Client: One glutamine on a target helix is hydrogen-bonded by two separate parts of the starting binder. What are we looking at?

Consultant: The target is an AMP-dependent synthetase/ligase domain-containing protein from Nonomuraea, possibly just one domain of it, and the binder is a 94-residue minibinder. The structures are predicted, and every change in binding is a model's assessment of those interfaces, with nothing measured.

Client: The target sequence is MGGRTTHPVTHSGACLPTRPLPSVGAMTGWTEAVLLRAAALGPRVAVTEAAGGATLTYGTLAVRAPLAAQGLRRRGLRPGDPVVVLLRGGCHLPVAGYAVLAAGGVVVSIPGGPAAAGARIMITDRDDADAIAQESNIRQVYSFTGVPGTAGFDSLFGADGPVAPTARLSTARLVAADDVALVAGADLRAYDMVLGAGARLVAAHEPDPAECRRIIAGHGVTLLIDERLRVVPVRAHDRALEANL

The starting design is MSIQMLLRQVLSEIIEIVTDEELTNAEAAEELEGYNDFLKEYMKNASGQTSPDENKKLLKLIEVMDQAISLLKKNEDASDKLEEIRKIAEELLA

A model of the two together, with the target as the first chain:
């Protein structure tokens, strides 16, 4: 069977059908499907940070997340274990989030809540990581920025770890592959809606309305995803802003 | 999923691309370019996961894929490079 669905989903208006993204085999779950698609998308930008312009490609995500997942398993993470992921929105969040998911863990964003009970691992760039860990069962802390007292996240890229089951099937059809979505928070579920579609995510931290307009115009944003995970087309957002004049 | 399983799936996809007679040059170049970027990132961050002999083959594969992609984008004959890609990828999967 020579048919491949590696072309981006497009609609040209010339009556050619948009081809779907590559299908996923029976042995893969949702996270595995996202990571295989990411490998196929390669150099395509997955995330752009509106502040500073940092980017993450799908190819980088496809390598770093599974590699870190093996590291997490080697460091004692078992399927179903909670991992505290306490990161701002941006390029690091999906790498950490998909690493935990690919290792079979559960992503938890609140270190002191009941869902975090029993978590032994935290991934964060916060300067107060030691204080957070002292009030919990957390004994391993990984950081992207080299926070003192933490291990570097890339230390998880070391030697072989056990193979972990990862499968959860979840589909959301609200984002198309050619969308550009502004995400203002650090909610991995919003990231998964965008990245699971192969779209581009623009990450921003608490933008005010004027900053939102600049980001929308500057990055060609087509969708907004709010803190309640609602997908708002830019045209509808523009009408709401005009009405609030 | 392990990075080794993902690498093997990528290598299998590369073989299917380079043996697919129905792909145009532009289609093949686009697909190969995506996977070659993954392989480059693999060598940067994950080369410790594979033996030195496998890493040598992966570096050669990357080189030949870049050459093939360049030829395909120019609509030039890439047949020799595509066959070399297939051979290296099959050796890696063996």
């Amino acid at each position: 069977m020579g048919g491949r669905t590696t072309h981006p989903v497009t609609h040209s208006g010339a009556c050619l059908p948009t081809r779907p993204l590559p299908s996923v085999g029976a042995m893969t779950g949702w996270t595995e499907a996202v990571l295989l698609r990411a490998a196929a998308l390669g150099p395509r930008v997955a995330v752009t940070e509106a502040a500073g312009g940092a980017t993450l490609t799908y190819g980088t995500l496809a390598v770093r997340a599974p590699l870190a997942a093996q590291g997490l398993r080697r460091r004692g993470l078992r399927p179903g274990d909670p991992v505290v992921v306490l990161l701002r929105g941006g390029c690091h969040l999906p790498v950490a989030g998909y690493a935990v998911l690919a290792a079979g863990g559960v992503v938890v964003s609140i270190p002191g809540g009941p869902a975090a009970a029993g978590a032994r691992i935290m991934i964060t760039d916060r300067d107060d990581a030691d204080a957070i860990a002292q009030e919990s069962n957390i004994r391993q802390v990984y950081s992207f920025t080299g926070v003192p007292g933490t291990a570097g996240f890339d230390s998880l890229f070391g030697a072989d770890g056990p193979v972990a089951p990862t499968a959860r099937l979840s589909t959301a059809r609200l984002v198309a592959a050619d969308d550009v979505a502004l995400v203002a928070g650090a909610d991995l579920r919003a990231y998964d809606m965008v990245l699971g579609a192969g779209a581009r995510l623009v990450a921003a931290h608490e933008p005010d309305p004027a900053e939102c307009r600049r980001i929308i115009a500057g990055h060609g944003v087509t969708l907004l995803i709010d803190e309640r995970l609602r997908v708002v087309p830019v045209r509808a957002h523009d009408r709401a802003l005009e009405a609030n004049l | 999923m392990s990075i080794q399983m993902l690498l093997r799936q990528v290598l299998s996809e590369i073989i299917e691309i380079v043996t697919d007679e129905e792909l145009t040059n532009a289609e093949a170049a686009e697909e190969l370019e995506g996977y070659n970027d993954f392989l480059k990132e693999y060598m940067k961050n994950a080369s410790g996961q594979t033996s030195p002999d496998e890493n040598k083959k992966l570096l050669k594969l990357i080189e030949v894929m870049d050459q093939a992609i360049s030829l395909l984008k120019k609509n030039e004959d890439a047949s020799d490079k595509l066959e070399e890609i297939r051979k290296i990828a099959e050796e890696l999967l063996a």

Consultant: That glutamine is the target's Q70, bonded to the binder's I3 backbone and to its Q49. The binder's first two helices lie against a largely nonpolar patch formed by the target's L36, A39, A62, V63, P66 and L67. Each step is compared with the working design, the best one so far.

Client: What happens with S2T, I3F and V10A together?

Consultant: They rank far worse. Originally, S2 in the opening loop rests against the target's Q70, I3 in the first helix packs on V63 and P66, and V10 grazes A39. The variant has no reliable placement on the target. Phenylalanine may crowd the space I3 fills, but no single mutation can be blamed.

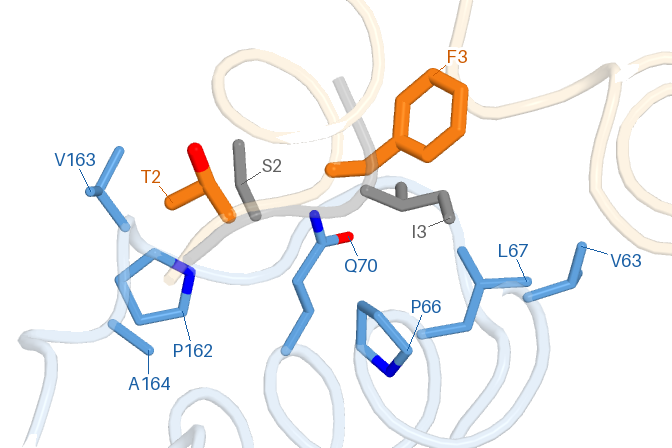
I3F and S2T near the target's V63, P66 and Q70, with old side chains gray, new ones orange and target residues blue. Only one of the repeated predictions is pictured each time, with dashes for its possible hydrogen bonds; the text goes by what most predictions agree on, which may be fewer bonds.

Client: And A46W, in the second helix?

Consultant: It is predicted to be very harmful. The binder's small A46 sits against the target's L67, and with tryptophan there the complex becomes uncertain. The large ring probably has no room.

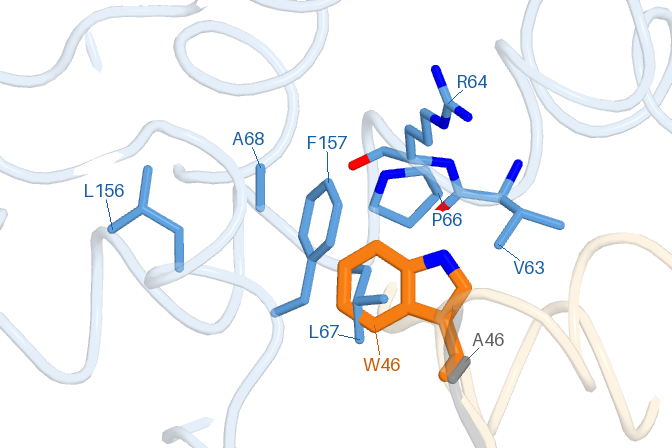
A46W overlaid on the earlier pose, near the target's V63, L67 and F157.

Client: How does E13K fare, in the first helix?

Consultant: It ranks about the same, so the working design keeps E13. Neither glutamate nor lysine makes a lasting target contact here, which may be why reversing the charge is harmless.

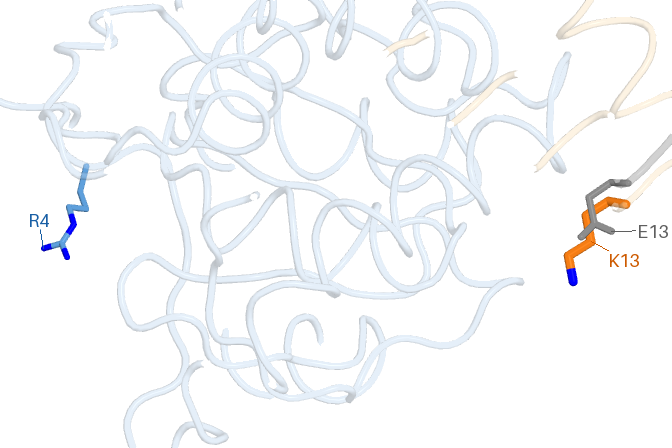
E13K with the target's R4.

Client: What about E13I?

Consultant: That comes out far behind in the prediction, with no dependable binding arrangement. E13 has no steady partner to lose, so contacts don't explain it. Isoleucine branches close to the backbone and may suit this helix less than glutamate or lysine does.

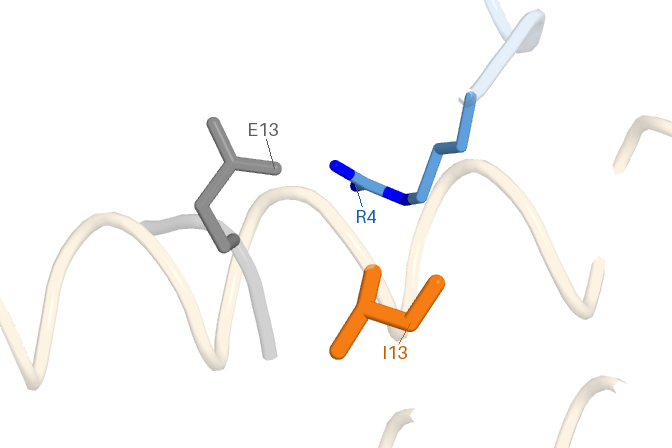
E13I overlaid on the earlier pose, with the target's R4.

Client: Next come Q4R, E31H and E41D.

Consultant: The trio is predicted to bind much worse, and its placement is unresolved. Beforehand, Q4 in the first helix only brushes the target's Q70. In the second helix, E31 has no stable partner, while E41 lies against the target's G59 and T60. E41D alters the most engaged of the three, but this step cannot separate them.

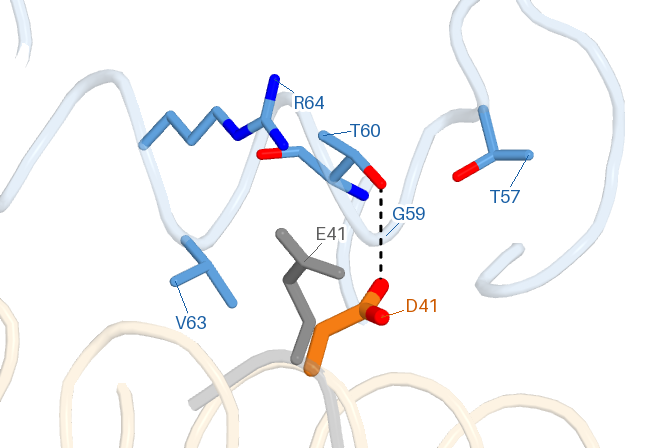
E41D near the target's G59, T60 and V63.

Client: What does E13V do?

Consultant: It is expected to reduce affinity sharply, leaving no credible pose. Again, no steady contact is at stake. Valine branches like isoleucine, which supports the idea of a helix problem, although exposing a greasy side chain could also matter.

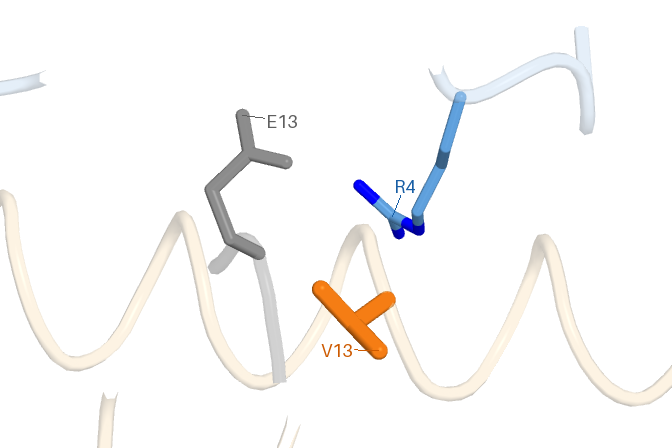
E13V overlaid on the earlier pose, with the target's R4.

Client: How about M1F, Q9F and E31D?

Consultant: These rank better, and all three enter the working design. At the binder's tip, M1 packs on the target's E32 and shares a backbone hydrogen bond with A164. F1 keeps both and adds L35, L36, P66 and T166. In the first helix, F9 retains Q9's contact with the target's L36 and also reaches P22. The binder's D31 gains a hydrogen bond to the target's T18. Aromatic rings plausibly cover these leucines and prolines more fully, but the credit belongs to the set.

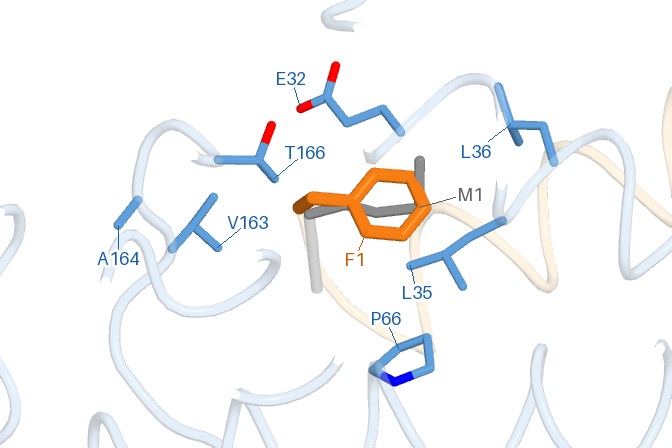
M1F among the target's E32, L35, L36, P66, A164 and T166.

Client: And E41D by itself?

Consultant: It is predicted to be severely harmful. In the working design, E41 packs on the target's G59, T60 and V63 and hydrogen-bonds to T60. Aspartate yields no trustworthy complex. It keeps the charge but is one carbon shorter, so reach seems to be what matters.

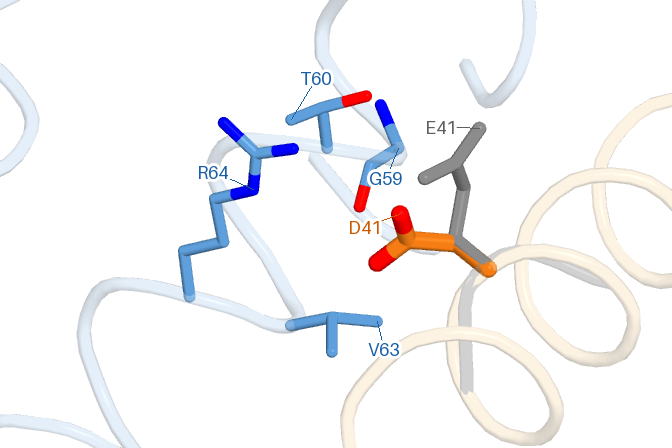
E41D overlaid on the earlier pose, near the target's G59, T60 and V63.

Client: What is the prediction for S2V?

Consultant: It ranks much worse. The binder's S2 nestles against the target's Q70, whereas the valine variant has no settled position. A branched, nonpolar group may fit poorly beside that amide or distort the loop. The earlier S2T also adds a branch, though it comes with other mutations.

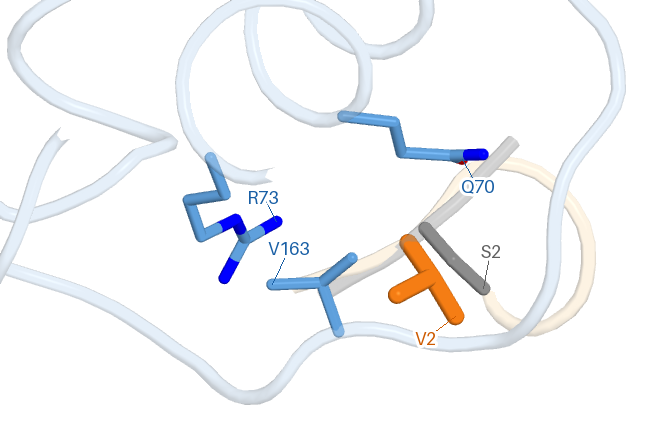
S2V near the target's Q70, R73 and V163.

Client: And L6N, in the first helix?

Consultant: Predicted binding is far worse. The binder's L6 packs between the target's L36 and A62, and with asparagine the model cannot place the binder reliably. A polar amide would likely be buried there without hydrogen-bond partners.

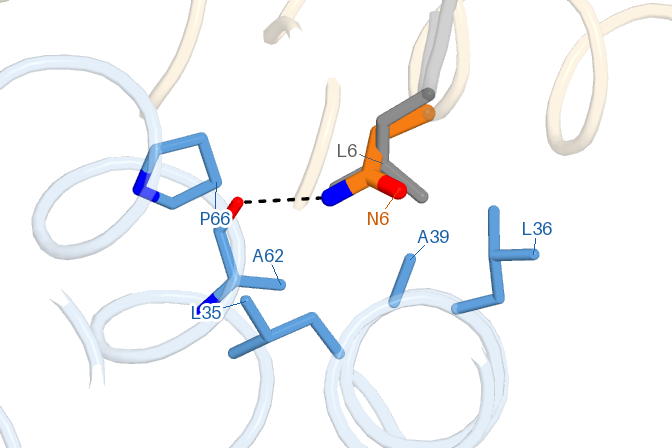
L6N near the target's L36, A39 and A62.

Client: Take E13F, F38H and E41D together.

Consultant: They come out a long way behind in the prediction, with the pose in doubt. In the current working design, E13 forms a salt bridge with the target's R19 and touches P22. F38, in the second helix, covers the target's A39, A62 and V63, and E41 bonds to T60. Phenylalanine cannot form that salt bridge, and histidine brings polarity to a greasy patch. Still, E41D alone could account for the result.

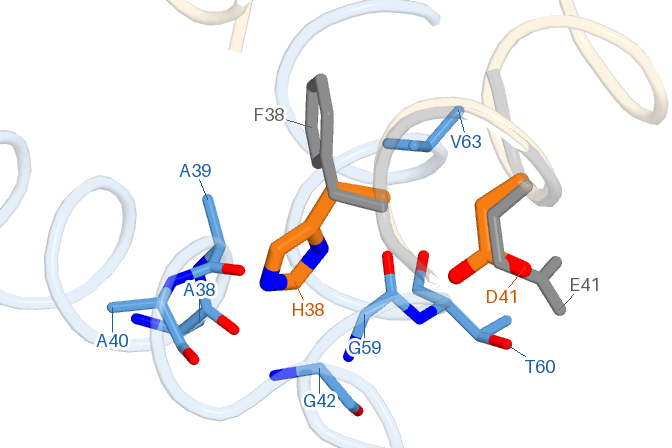
F38H and E41D overlaid on the earlier pose, near the target's A39, T60 and V63.

Client: What of M5N, E41D and N45W?

Consultant: This combination is expected to reduce affinity greatly, and gives no clear complex. The binder's M5 only skims the target's V163, and its N45 lightly touches V63, R64, L67 and F157. Since E41D again shortens the side chain that reaches T60, we learn little about the other two.

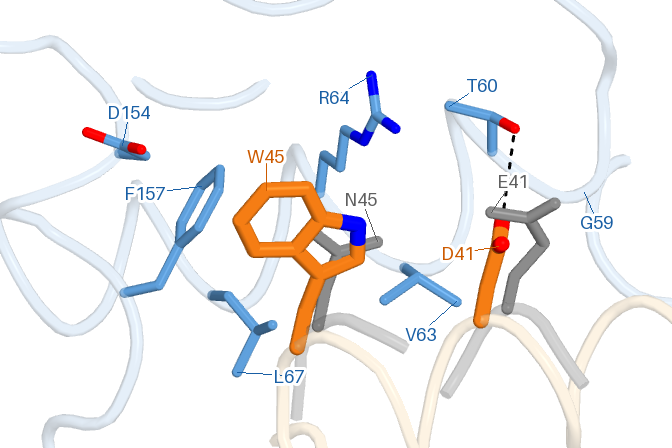
E41D and N45W near the target's T60, V63, L67 and F157.

Client: And V10A with E22H and E27I?

Consultant: They rank far worse, with no convincing placement. The binder's V10 has only a glancing contact with the target's A39, E22 in a loop has no steady partner, and E27 in the second helix rests on the target's T18. Such modest contacts leave the loss unexplained. V10A appears in two poorly ranked sets now, but never alone.

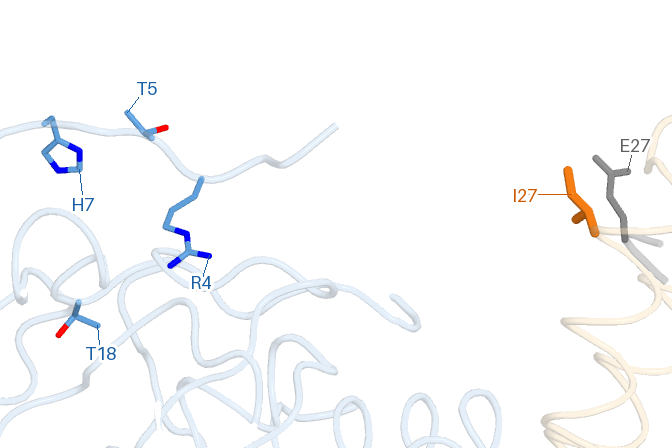
E27I near the target's R4, H7 and T18.

Client: How does G34F do, in the second helix?

Consultant: It is predicted to be very harmful. The binder's G34 passes close to the target's A39, A40, G42 and P43, hardly touching them, and phenylalanine leaves the arrangement undefined. Having no side chain may be what lets the helix approach so closely.

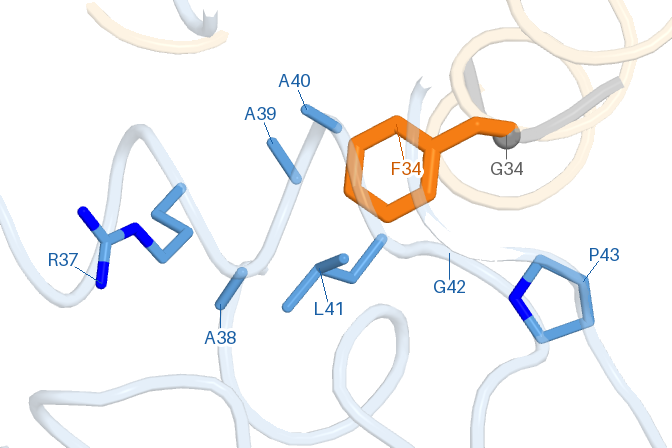
G34F overlaid on the earlier pose, near the target's A39, A40, G42 and P43.

Client: What about M5Y, in the first helix?

Consultant: It comes out ahead in the prediction and joins the working design. M5 just brushes the target's V163, and Y5 just brushes L36 instead. One faint contact replaces another, so the contacts don't really explain the gain.

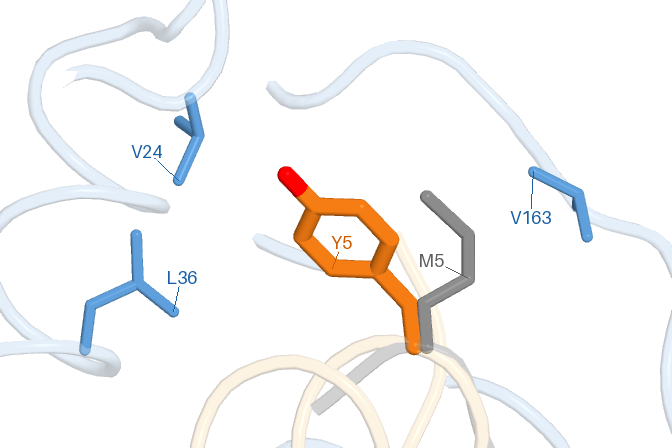
M5Y near the target's V24, L36 and V163.

Client: And Y35I, in the second helix?

Consultant: The variant is predicted to bind much worse. The binder's Y35 lies over the target's A39 and A40, while isoleucine gives no reliable pose. A broad ring probably covers those small alanines in a way a shorter, branched side chain cannot.

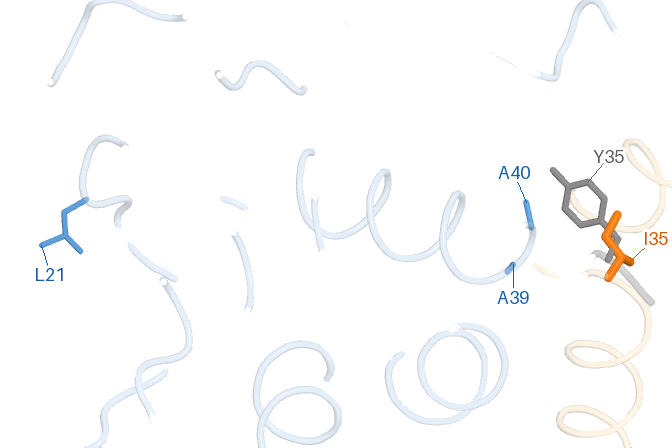
Y35I near the target's L21, A39 and A40.

Client: What happens with F38M?

Consultant: It ranks far worse. The binder's F38 spans the target's A39, A62 and V63, and with methionine the binding geometry becomes uncertain. Methionine is nonpolar too, so the ring's shape and rigidity appear to matter. The earlier F38H is no clean comparison, because E41D accompanies it.

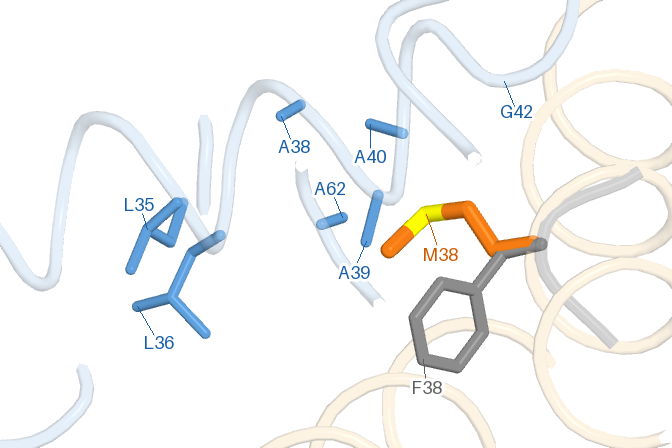
F38M overlaid on the earlier pose, near the target's L36, A39 and A62.

Client: And D37Y, in the second helix?

Consultant: It is expected to enhance affinity greatly, and it is carried forward. The binder's D37 packs on the target's G42 and P43, in a loop. Y37 keeps both, extends to T57 and G59, and hydrogen-bonds to T57. Its ring likely suits the flat glycine and proline surface, while its hydroxyl finds a polar partner beyond aspartate's reach.

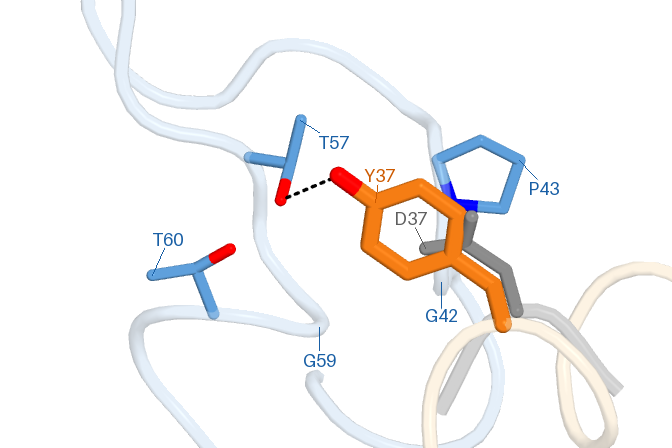
D37Y near the target's G42, P43, T57 and G59.

Client: Which design is best overall?

Consultant: The one carrying M1F, M5Y, Q9F, E31D and D37Y. It ranks far better than the start, and its predicted interface is confident. In that complex, the binder's D31 rests against the target's R19, without the earlier hydrogen bond to T18.

Its sequence is FSIQYLLRFVLSEIIEIVTDEELTNAEAAEDLEGYNYFLKEYMKNASGQTSPDENKKLLKLIEVMDQAISLLKKNEDASDKLEEIRKIAEELLA

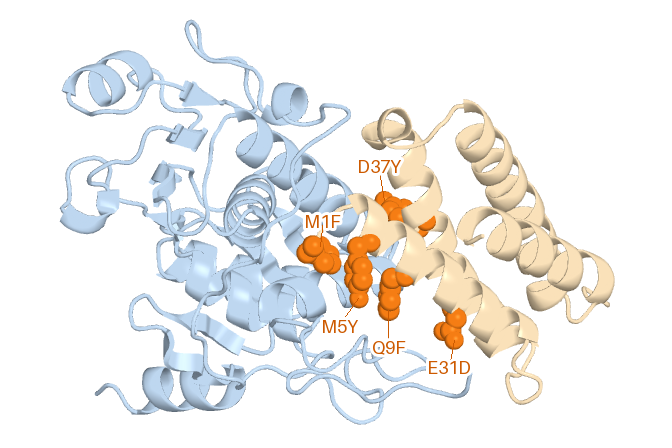
The whole final complex, with the target pale blue, the binder pale orange and side chains that differ from the start as orange spheres.

Client: So what does this target want from a binder?

Consultant: The predictions favor nonpolar cover for its central helical patch, with the binder's L6 on L36 and A62, I3 on V63 and P66, and aromatic rings at 35 and 38 over the alanines. Around the edge they favor more rings. The clearest case is Y37, bonding to the target's T57. Y5 helps for unclear reasons, while F1 and F9, both on the target's L36, are supported only as a set with D31.

Among polar contacts, they favor a full-length glutamate at binder position 41 to reach the target's T60. The best design also retains the bonds to the target's Q70 and pairs its own E13 with the target's R19.

They favor keeping the binder small at S2, G34 and A46. The things to avoid are large rings at 34 or 46, valine at 2, isoleucine or valine at 13, a polar amide at 6, aspartate at 41, and trading the rings at 35 and 38 for aliphatic side chains.